A histidine stands at one end of the site on this target, a transcriptional regulator of the HxlR family from the Terrabacteria group. From there the surface runs along a threonine-rich helix, past a leucine patch and onto neighbouring strands. The binder is a 63-residue miniprotein that meets it with two helices. All structures and outcomes here are computed, with binding inferred from models of the complex and never measured.

Target: MSKIIGSTPALALLPPEAFQQGCPTRAILEEVTNRWSPLILAALLGEPLRFSALNTKVQGISQKMLSQNLKVLVRSGLVERSVASTIPPQVTYTLTASGTELATMMCGLIHWMGGRTEQFRAAHERYDADSNQFDLGSGHSAQEGAMA

Starting binder: SMKVTKKFIKFLKKLAKKREKLLREILRKKAKASPSDREFYSKLYASTKHVYDYAMSLLKENA

Predicted structure:
Amino acid sequence: MSKIIGSTPALALLPPEAFQQGCPTRAILEEVTNRWSPLILAALLGEPLRFSALNTKVQGISQKMLSQNLKVLVRSGLVERSVASTIPPQVTYTLTASGTELATMMCGLIHWMGGRTEQFRAAHERYDADSNQFDLGSGHSAQEGAMA
Amino acid sequence: SMKVTKKFIKFLKKLAKKREKLLREILRKKAKASPSDREFYSKLYASTKHVYDYAMSLLKENA
């Protein structure tokens, strides 16, 4: 007796245009799945933050990159920039309604990754060990730098 | 609807508690604010409450 295995419901639910080049959905995807946007959104889900606090929290981002990403996220309607009349004036970044929904999904993704870091490390080590065995058999290691 | 893990449920509960505390702090600051800053604190309250309400709605869906 054989079991039939073979549904991929996630792919069946995606609109066909999501896989096409030039689709407006792809443009949004590119804005929000870059190196920094998921982390910025996740940080703002935790609390409203000023620029300096965001820069500290998202370690490794330059001020230039943070400024550029925040402009894109504000322009996309995901982040709101608010100014208090304190001395000096304080700018606070918050999530919009749409930004809250997206940031929650991004936090879910980040949690998934964080729970699997040791699994990924082990997979990298296994791959590297198998590549070492291939290098013993190939004899073209210098030209195959990606394999060395 | 997407199923959520126990770890993400704990995150949502922690987020909701943090946002509830922020809401009380924002109200205190608004009460002491100059007239020119009351609109700023009202907007901050609305954004903070939206995140709280959204977290609570997800928790109810997964209770």
């Amino acid at each position: 007796m054989s079991k039939i295995i073979g549904s991929t419901p996630a792919l069946a639910l995606l609109p066909p245009e999501a896989f096409q080049q030039g689709c407006p959905t792809r443009a949004i995807l590119e804005e929000v799945t870059n190196r920094w946007s998921p982390l910025i959104l996740a940080a703002l889900l935790g609390e409203p933050l000023r620029f300096s606090a965001l820069n500290t929290k998202v370690q490794g981002i330059s001020q230039k990159m943070l400024s550029q990403n925040l402009k894109v996220l504000v322009r996309s309607g995901l982040v709101e920039r608010s100014v208090a009349s304190t001395i000096p004036p304080q700018v606070t970044y918050t999530l919009t309604a749409s930004g809250t929904e997206l940031a929650t999904m991004m936090c879910g993704l980040i949690h998934w990754m964080g729970g699997r870091t040791e699994q990924f490390r082990a997979a990298h080590e296994r791959y590297d060990a198998d590549s070492n065995q291939f290098d013993l058999g190939s004899g073209h290691s210098a030209q195959e730098g990606a394999m060395a | 609807s997407m199923k959520v893990t126990k770890k993400f449920i704990k995150f949502l509960k922690k987020l909701a508690k943090k946002r509830e505390k922020l809401l009380r702090e924002i109200l205190r600051k608004k009460a002491k604010a100059s007239p020119s800053d009351r609109e700023f604190y009202s907007k901050l309250y609305a954004s903070t409450k939206h995140v709280y309400d959204y977290a609570m709605s997800l928790l109810k869906e997964n209770a």

Mutations are always in the binder. Each design is built from and compared with the template, the best sequence so far, which at first is the starting binder.

The first design makes F8I and F11Y in helix 1, where F8 lies against target T104 and G108, and F11 against target L45, C107 and H111. It ranks lower, and the model cannot place it reliably. Isoleucine may cover too little surface, or the tyrosine hydroxyl may sit badly in a largely nonpolar patch.

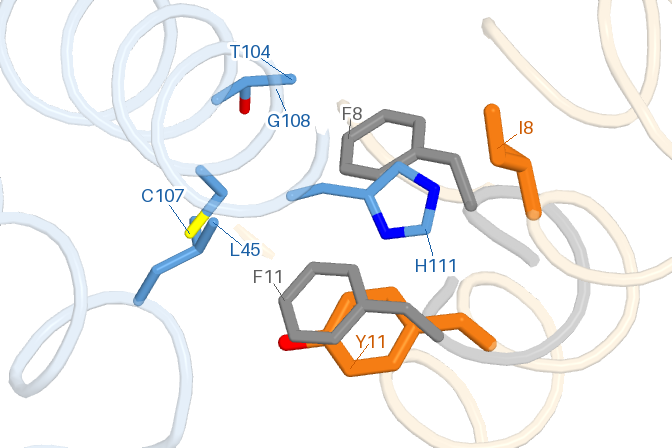
F8I and F11Y near target L45, T104, C107, G108 and H111, with old side chains gray, new ones orange and target residues blue. Only one of the repeated predictions is pictured each time, with dashes for its possible hydrogen bonds; the text counts only contacts that most of the models share.

Next come L15I, at a contact with target L45, and F40Y, where a helix 2 ring covers target strand residues S82, V83, A84 and T92. The modelled interface improves, and both mutations enter the template. I15 only grazes target L45 and G46, while Y40 keeps the ring's contacts and adds a hydrogen bond to target T92. That bond plausibly explains the gain, though it is not tested alone.

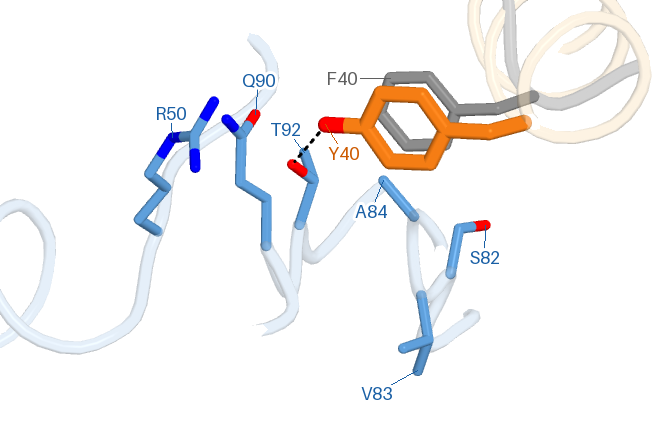
F40Y beside target S82, V83, A84 and T92.

Y40L replaces that tyrosine, and S47R replaces a serine that touches target T94 and hydrogen-bonds to the backbone of target L95. The result is a far poorer predicted binder with no dependable pose. Leucine lacks both ring and hydroxyl, and arginine may be too long for the serine's place.

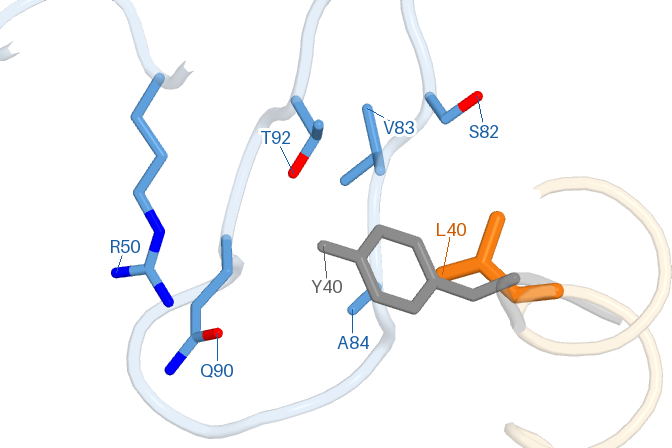
Y40L beside target S82, V83, A84 and T92.

T5D changes a loop residue just before helix 1 that has no lasting contact with the target. This mutation is expected to help and is kept. D5 rests against target H111 and hydrogen-bonds to it. A carboxylate is a good acceptor for a histidine NH, so the gain probably comes from this added anchor at the edge of the site.

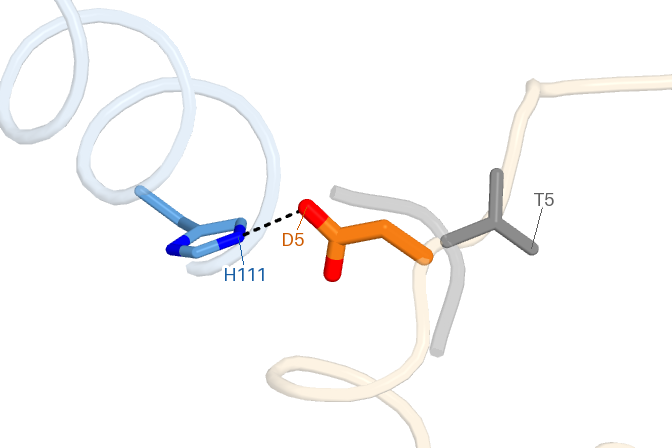
T5D next to target H111.

F11H alters the ring lying on target L45 and C107, while S36P and D37T alter loop residues that both hydrogen-bond to target S85. The design ranks far lower and cannot be docked with confidence. Histidine brings polarity to a nonpolar contact, proline has no hydroxyl and threonine has no charge, so any of them could be responsible.

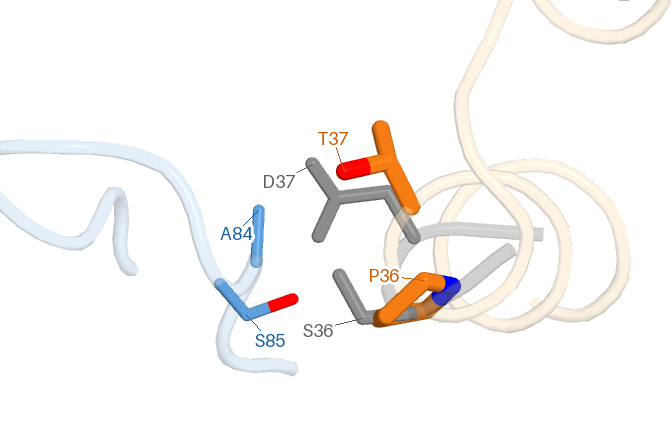
S36P and D37T near target A84 and S85.

D5S exchanges the aspartate that leans on and bonds to target H111. The modelled interface deteriorates. Serine still makes a hydrogen bond but no longer packs against the histidine, suggesting that aspartate's greater size or its charge adds something beyond the bond itself.

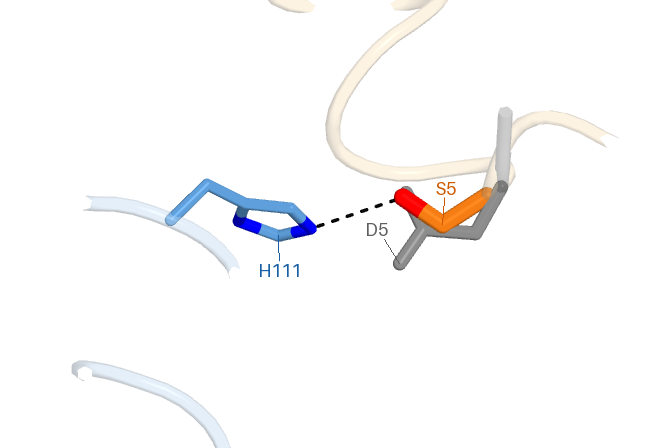
D5S next to target H111.

D37H removes the aspartate bonded to target S85, and V51L enlarges a helix 2 valine touching target T100. Together they are expected to hurt badly, and the binder's placement becomes uncertain. Histidine may not reproduce the loop's hydrogen bonds, and leucine may crowd the target helix.

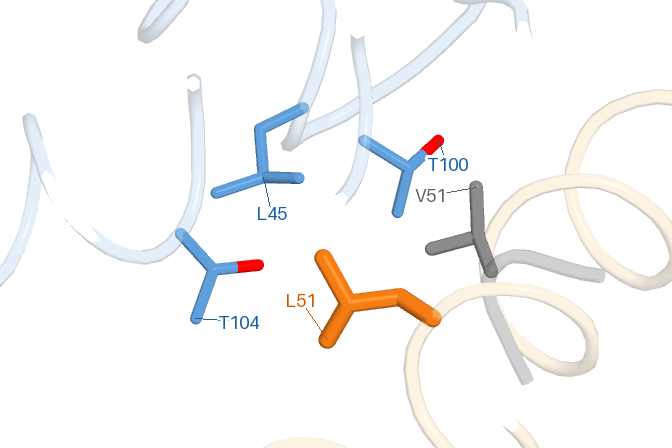
V51L among target L45, T100 and T104.

The next design combines R19E, K43R and V51N. Binder R19 hydrogen-bonds to the backbone of target L44 and L45 and touches target E47, K43 brushes target E80 and S82, and V51 meets target T100. Predicted binding is much poorer, with no trustworthy pose. R19E is a natural suspect, since glutamate cannot donate to backbone carbonyls and would repel target E47, but the polar N51 may also cost something.

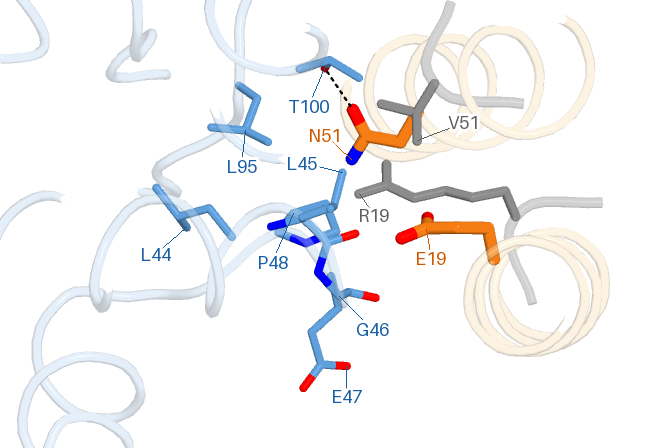
R19E and V51N with target L44, L45, E47 and T100.

Late in helix 2, Y54F trims a tyrosine spread over target T100, E101 and T104, and L58K replaces a leucine just reaching target T104. This design ranks lower. F54 retains the same neighbours, K58 makes no persistent contact, and binder L44 shifts from target T92 to P48. The loss could reflect either the missing hydroxyl or the missing leucine.

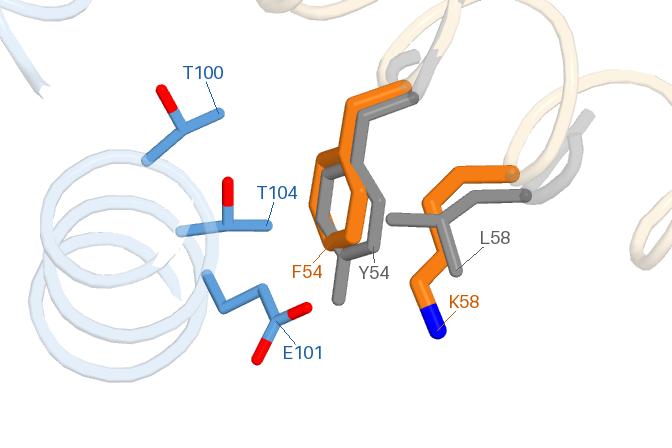
Y54F and L58K near target T100, E101 and T104.

R19K shortens the arginine bonded to the backbone of target L44 and L45, and L22K replaces a leucine resting on target E47. The ranking falls sharply and no reliable complex emerges. Added positive charge near the glutamate evidently does not suffice. Lysine may be unable to bridge the backbone carbonyls as arginine's broad guanidinium group does.

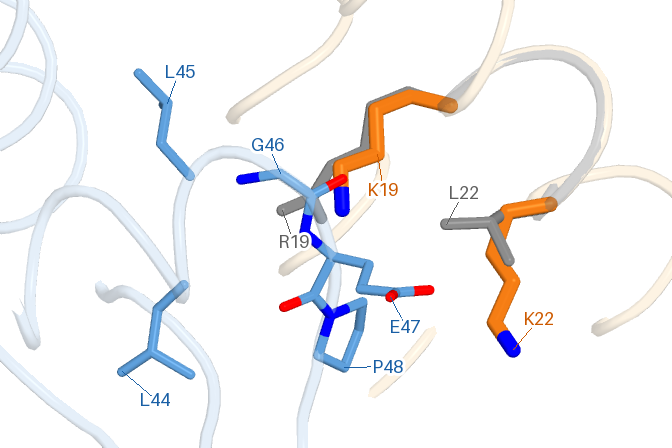
R19K and L22K overlaid on the earlier pose, near target L44, L45 and E47.

K18M changes a lysine that forms a salt bridge with target E47, and L44F changes the binder leucine against target T92. This is a much poorer predicted binder, without a settled pose. Methionine cannot keep the ion pair, and phenylalanine may be too bulky beside the strand.

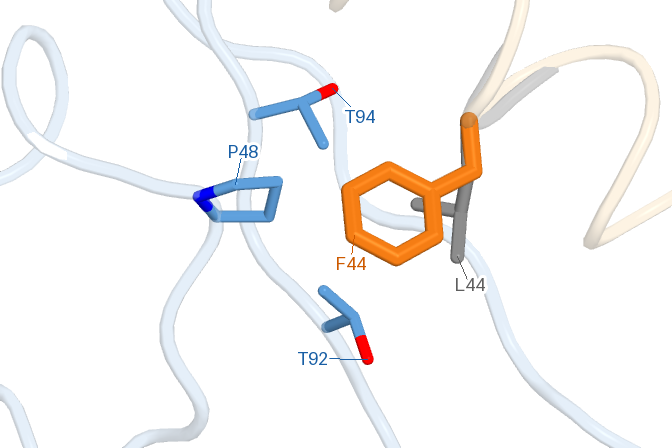
Binder L44F overlaid on the earlier pose, near target P48, T92 and T94.

F8N, K43L and S47F follow. In the template, F8 spans target T104, C107, G108 and H111, K43 skims target E80 and S82, and S47 bonds to the backbone of target L95. The design ranks far lower, and its position on the target is unresolved. Likely costs are the loss of a broad aromatic contact and a large ring forced into a serine's space.

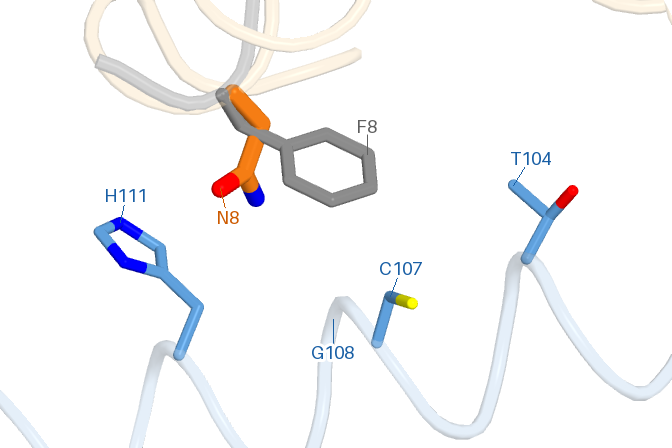
F8N overlaid on the earlier pose, with target T104, C107, G108 and H111.

S36Y replaces a serine bonded to target S85, and H50V replaces a binder histidine lying across target A97 and T100. The modelled interface deteriorates severely. Y36 touches target S85 without the hydrogen bond, and V50 reaches target A97 but not T100. Binder S47 also trades its bond to the target L95 backbone for one to T94, and binder L44 moves from target T92 to P48, hinting that helix 2 sits less well.

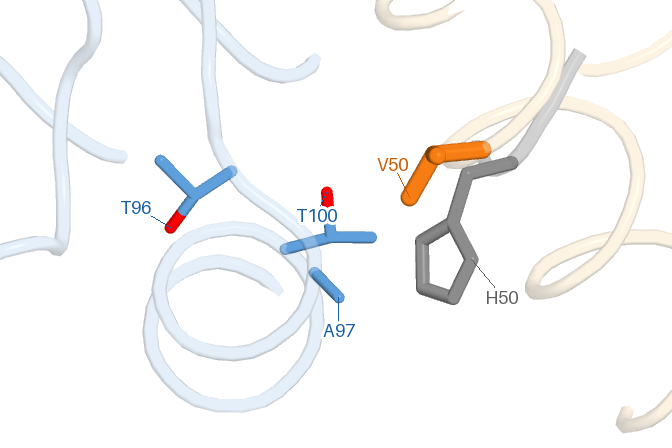
Binder H50V near target T96, A97 and T100.

K43R and T48Q lengthen helix 2 residues in faint contact with the target, K43 with E80 and S82, and T48 with P48. The pair is expected to hurt. R43 only grazes target E80, while Q48 settles against target P48. Binder R19 loses its bond to target L44 and its contact with E47, gaining a bond to the G46 backbone, so the glutamine may be disturbing the fit around this loop.

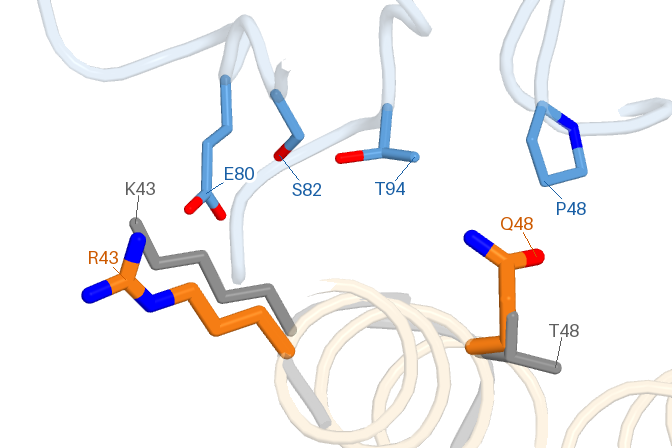
K43R and T48Q with target P48, E80, S82 and T94.

K7M alters a helix 1 lysine that lies against target H111, and L58K again replaces the leucine at the fringe of target T104. The design ranks far lower, with no convincing pose. L58K has now appeared in two losing designs, which casts suspicion on it without clearing K7M.

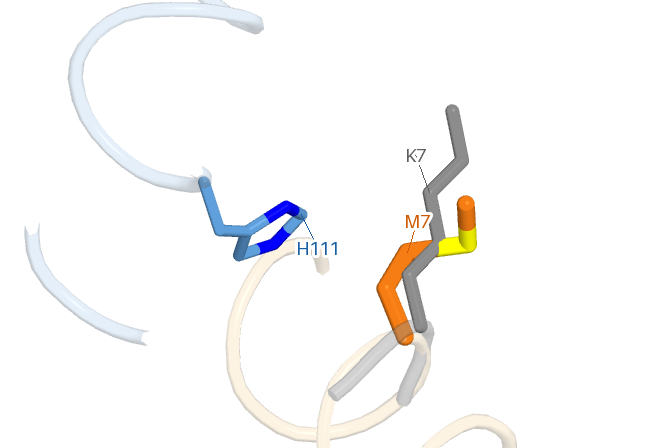
K7M overlaid on the earlier pose, next to target H111.

I15Y, K18N and V51L change, respectively, a light contact with target L45 and G46, the salt bridge to target E47 and the contact with target T100. The outcome is a far poorer predicted binder that the model cannot position reliably. Asparagine gives up the charge pair, and both larger side chains may crowd the interface.

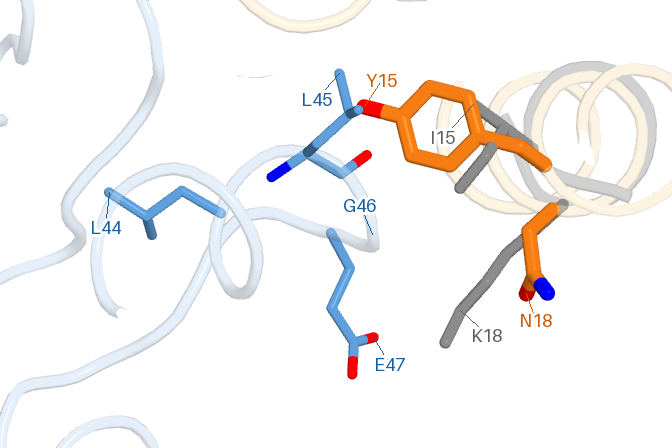
I15Y and K18N overlaid on the earlier pose, near target L44, L45, G46 and E47.

The next design carries K29E, S36L and K43R. K29 has no regular target contact, S36 bonds to target S85, and K43 skims target E80 and S82. The modelled interface improves, and all three pass into the template. E29 stays clear of the target and L36 only brushes S85, so the serine's bond appears dispensable. R43 now lies against target E80 and forms a salt bridge. That is the likeliest source of the gain, although the earlier designs with K43R ranked lower and its value seems to depend on the accompanying mutations.

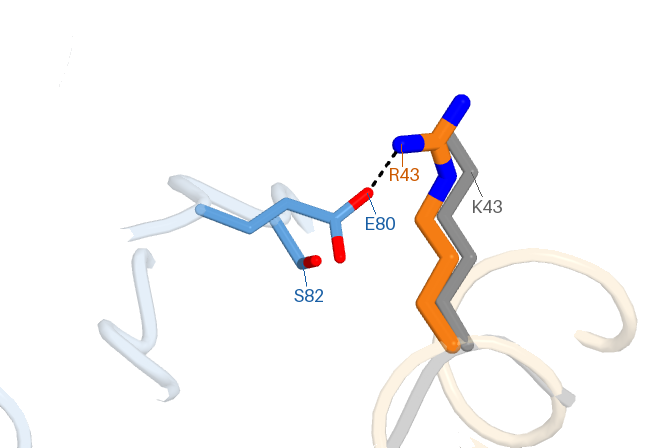
K43R near target E80 and S82.

M56K changes a helix 2 methionine with no sustained target contact. The ranking is essentially unchanged, and the template stays as it is. The lysine does not engage the target either, consistent with a position outside the interface.

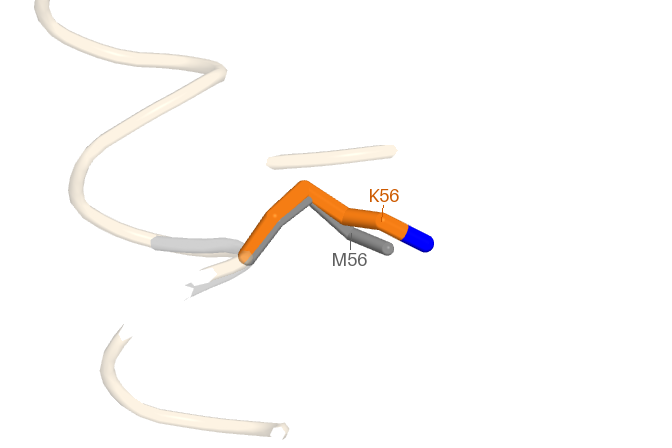
M56K, with no target residue close enough to draw.

I9K and E25K place lysines at helix 1 positions that make no stable contact with the target. The design ranks higher and becomes the template. Neither lysine engages the target, and although binder L44 gains a contact with target T94, the contacts do not clearly explain the improvement.

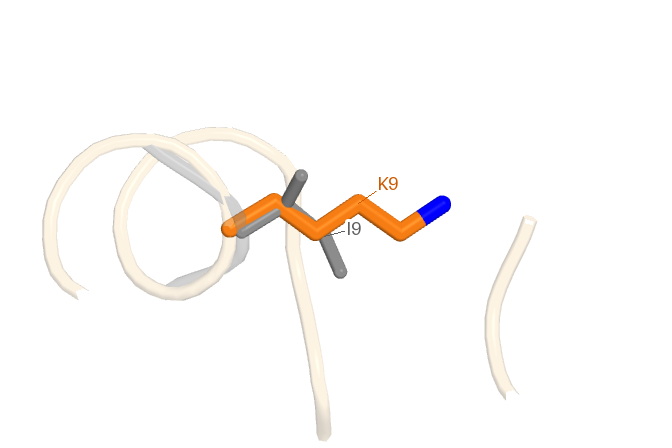
I9K, with no target residue close enough to draw.

This design is the best overall. It carries T5D, I9K, L15I, E25K, K29E, S36L, F40Y and K43R, has a confidently modelled interface and ranks far above the start.

Final binder: SMKVDKKFKKFLKKIAKKREKLLRKILREKAKASPLDREYYSRLYASTKHVYDYAMSLLKENA

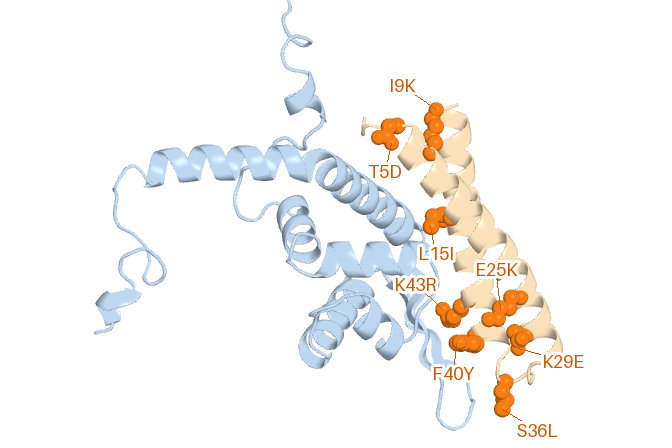
The final complex, with the target pale blue, the binder pale orange and side chains that differ from the start as orange spheres.

The predictions favor aromatic coverage with well-placed polar anchors, though most positions were changed only in combination. On the target helix, they favor binder F8 and F11 around C107, H50, V51 and Y54 around T100, and aspartate over serine or threonine at binder position 5, facing H111. The target's L44 to E47 stretch suits binder R19 as a backbone donor and K18 as a charge partner. Along the target strands, the preferred set is binder D37 at S85, Y40 at T92, R43 at E80, L44 at T92 and T94, and a small S47 at the L95 backbone. The predictions argue against replacing the helix 1 phenylalanines with smaller or polar residues, giving up K18, R19 or D37, adding bulk at binder positions 44, 47 and 51, and putting lysine at 58.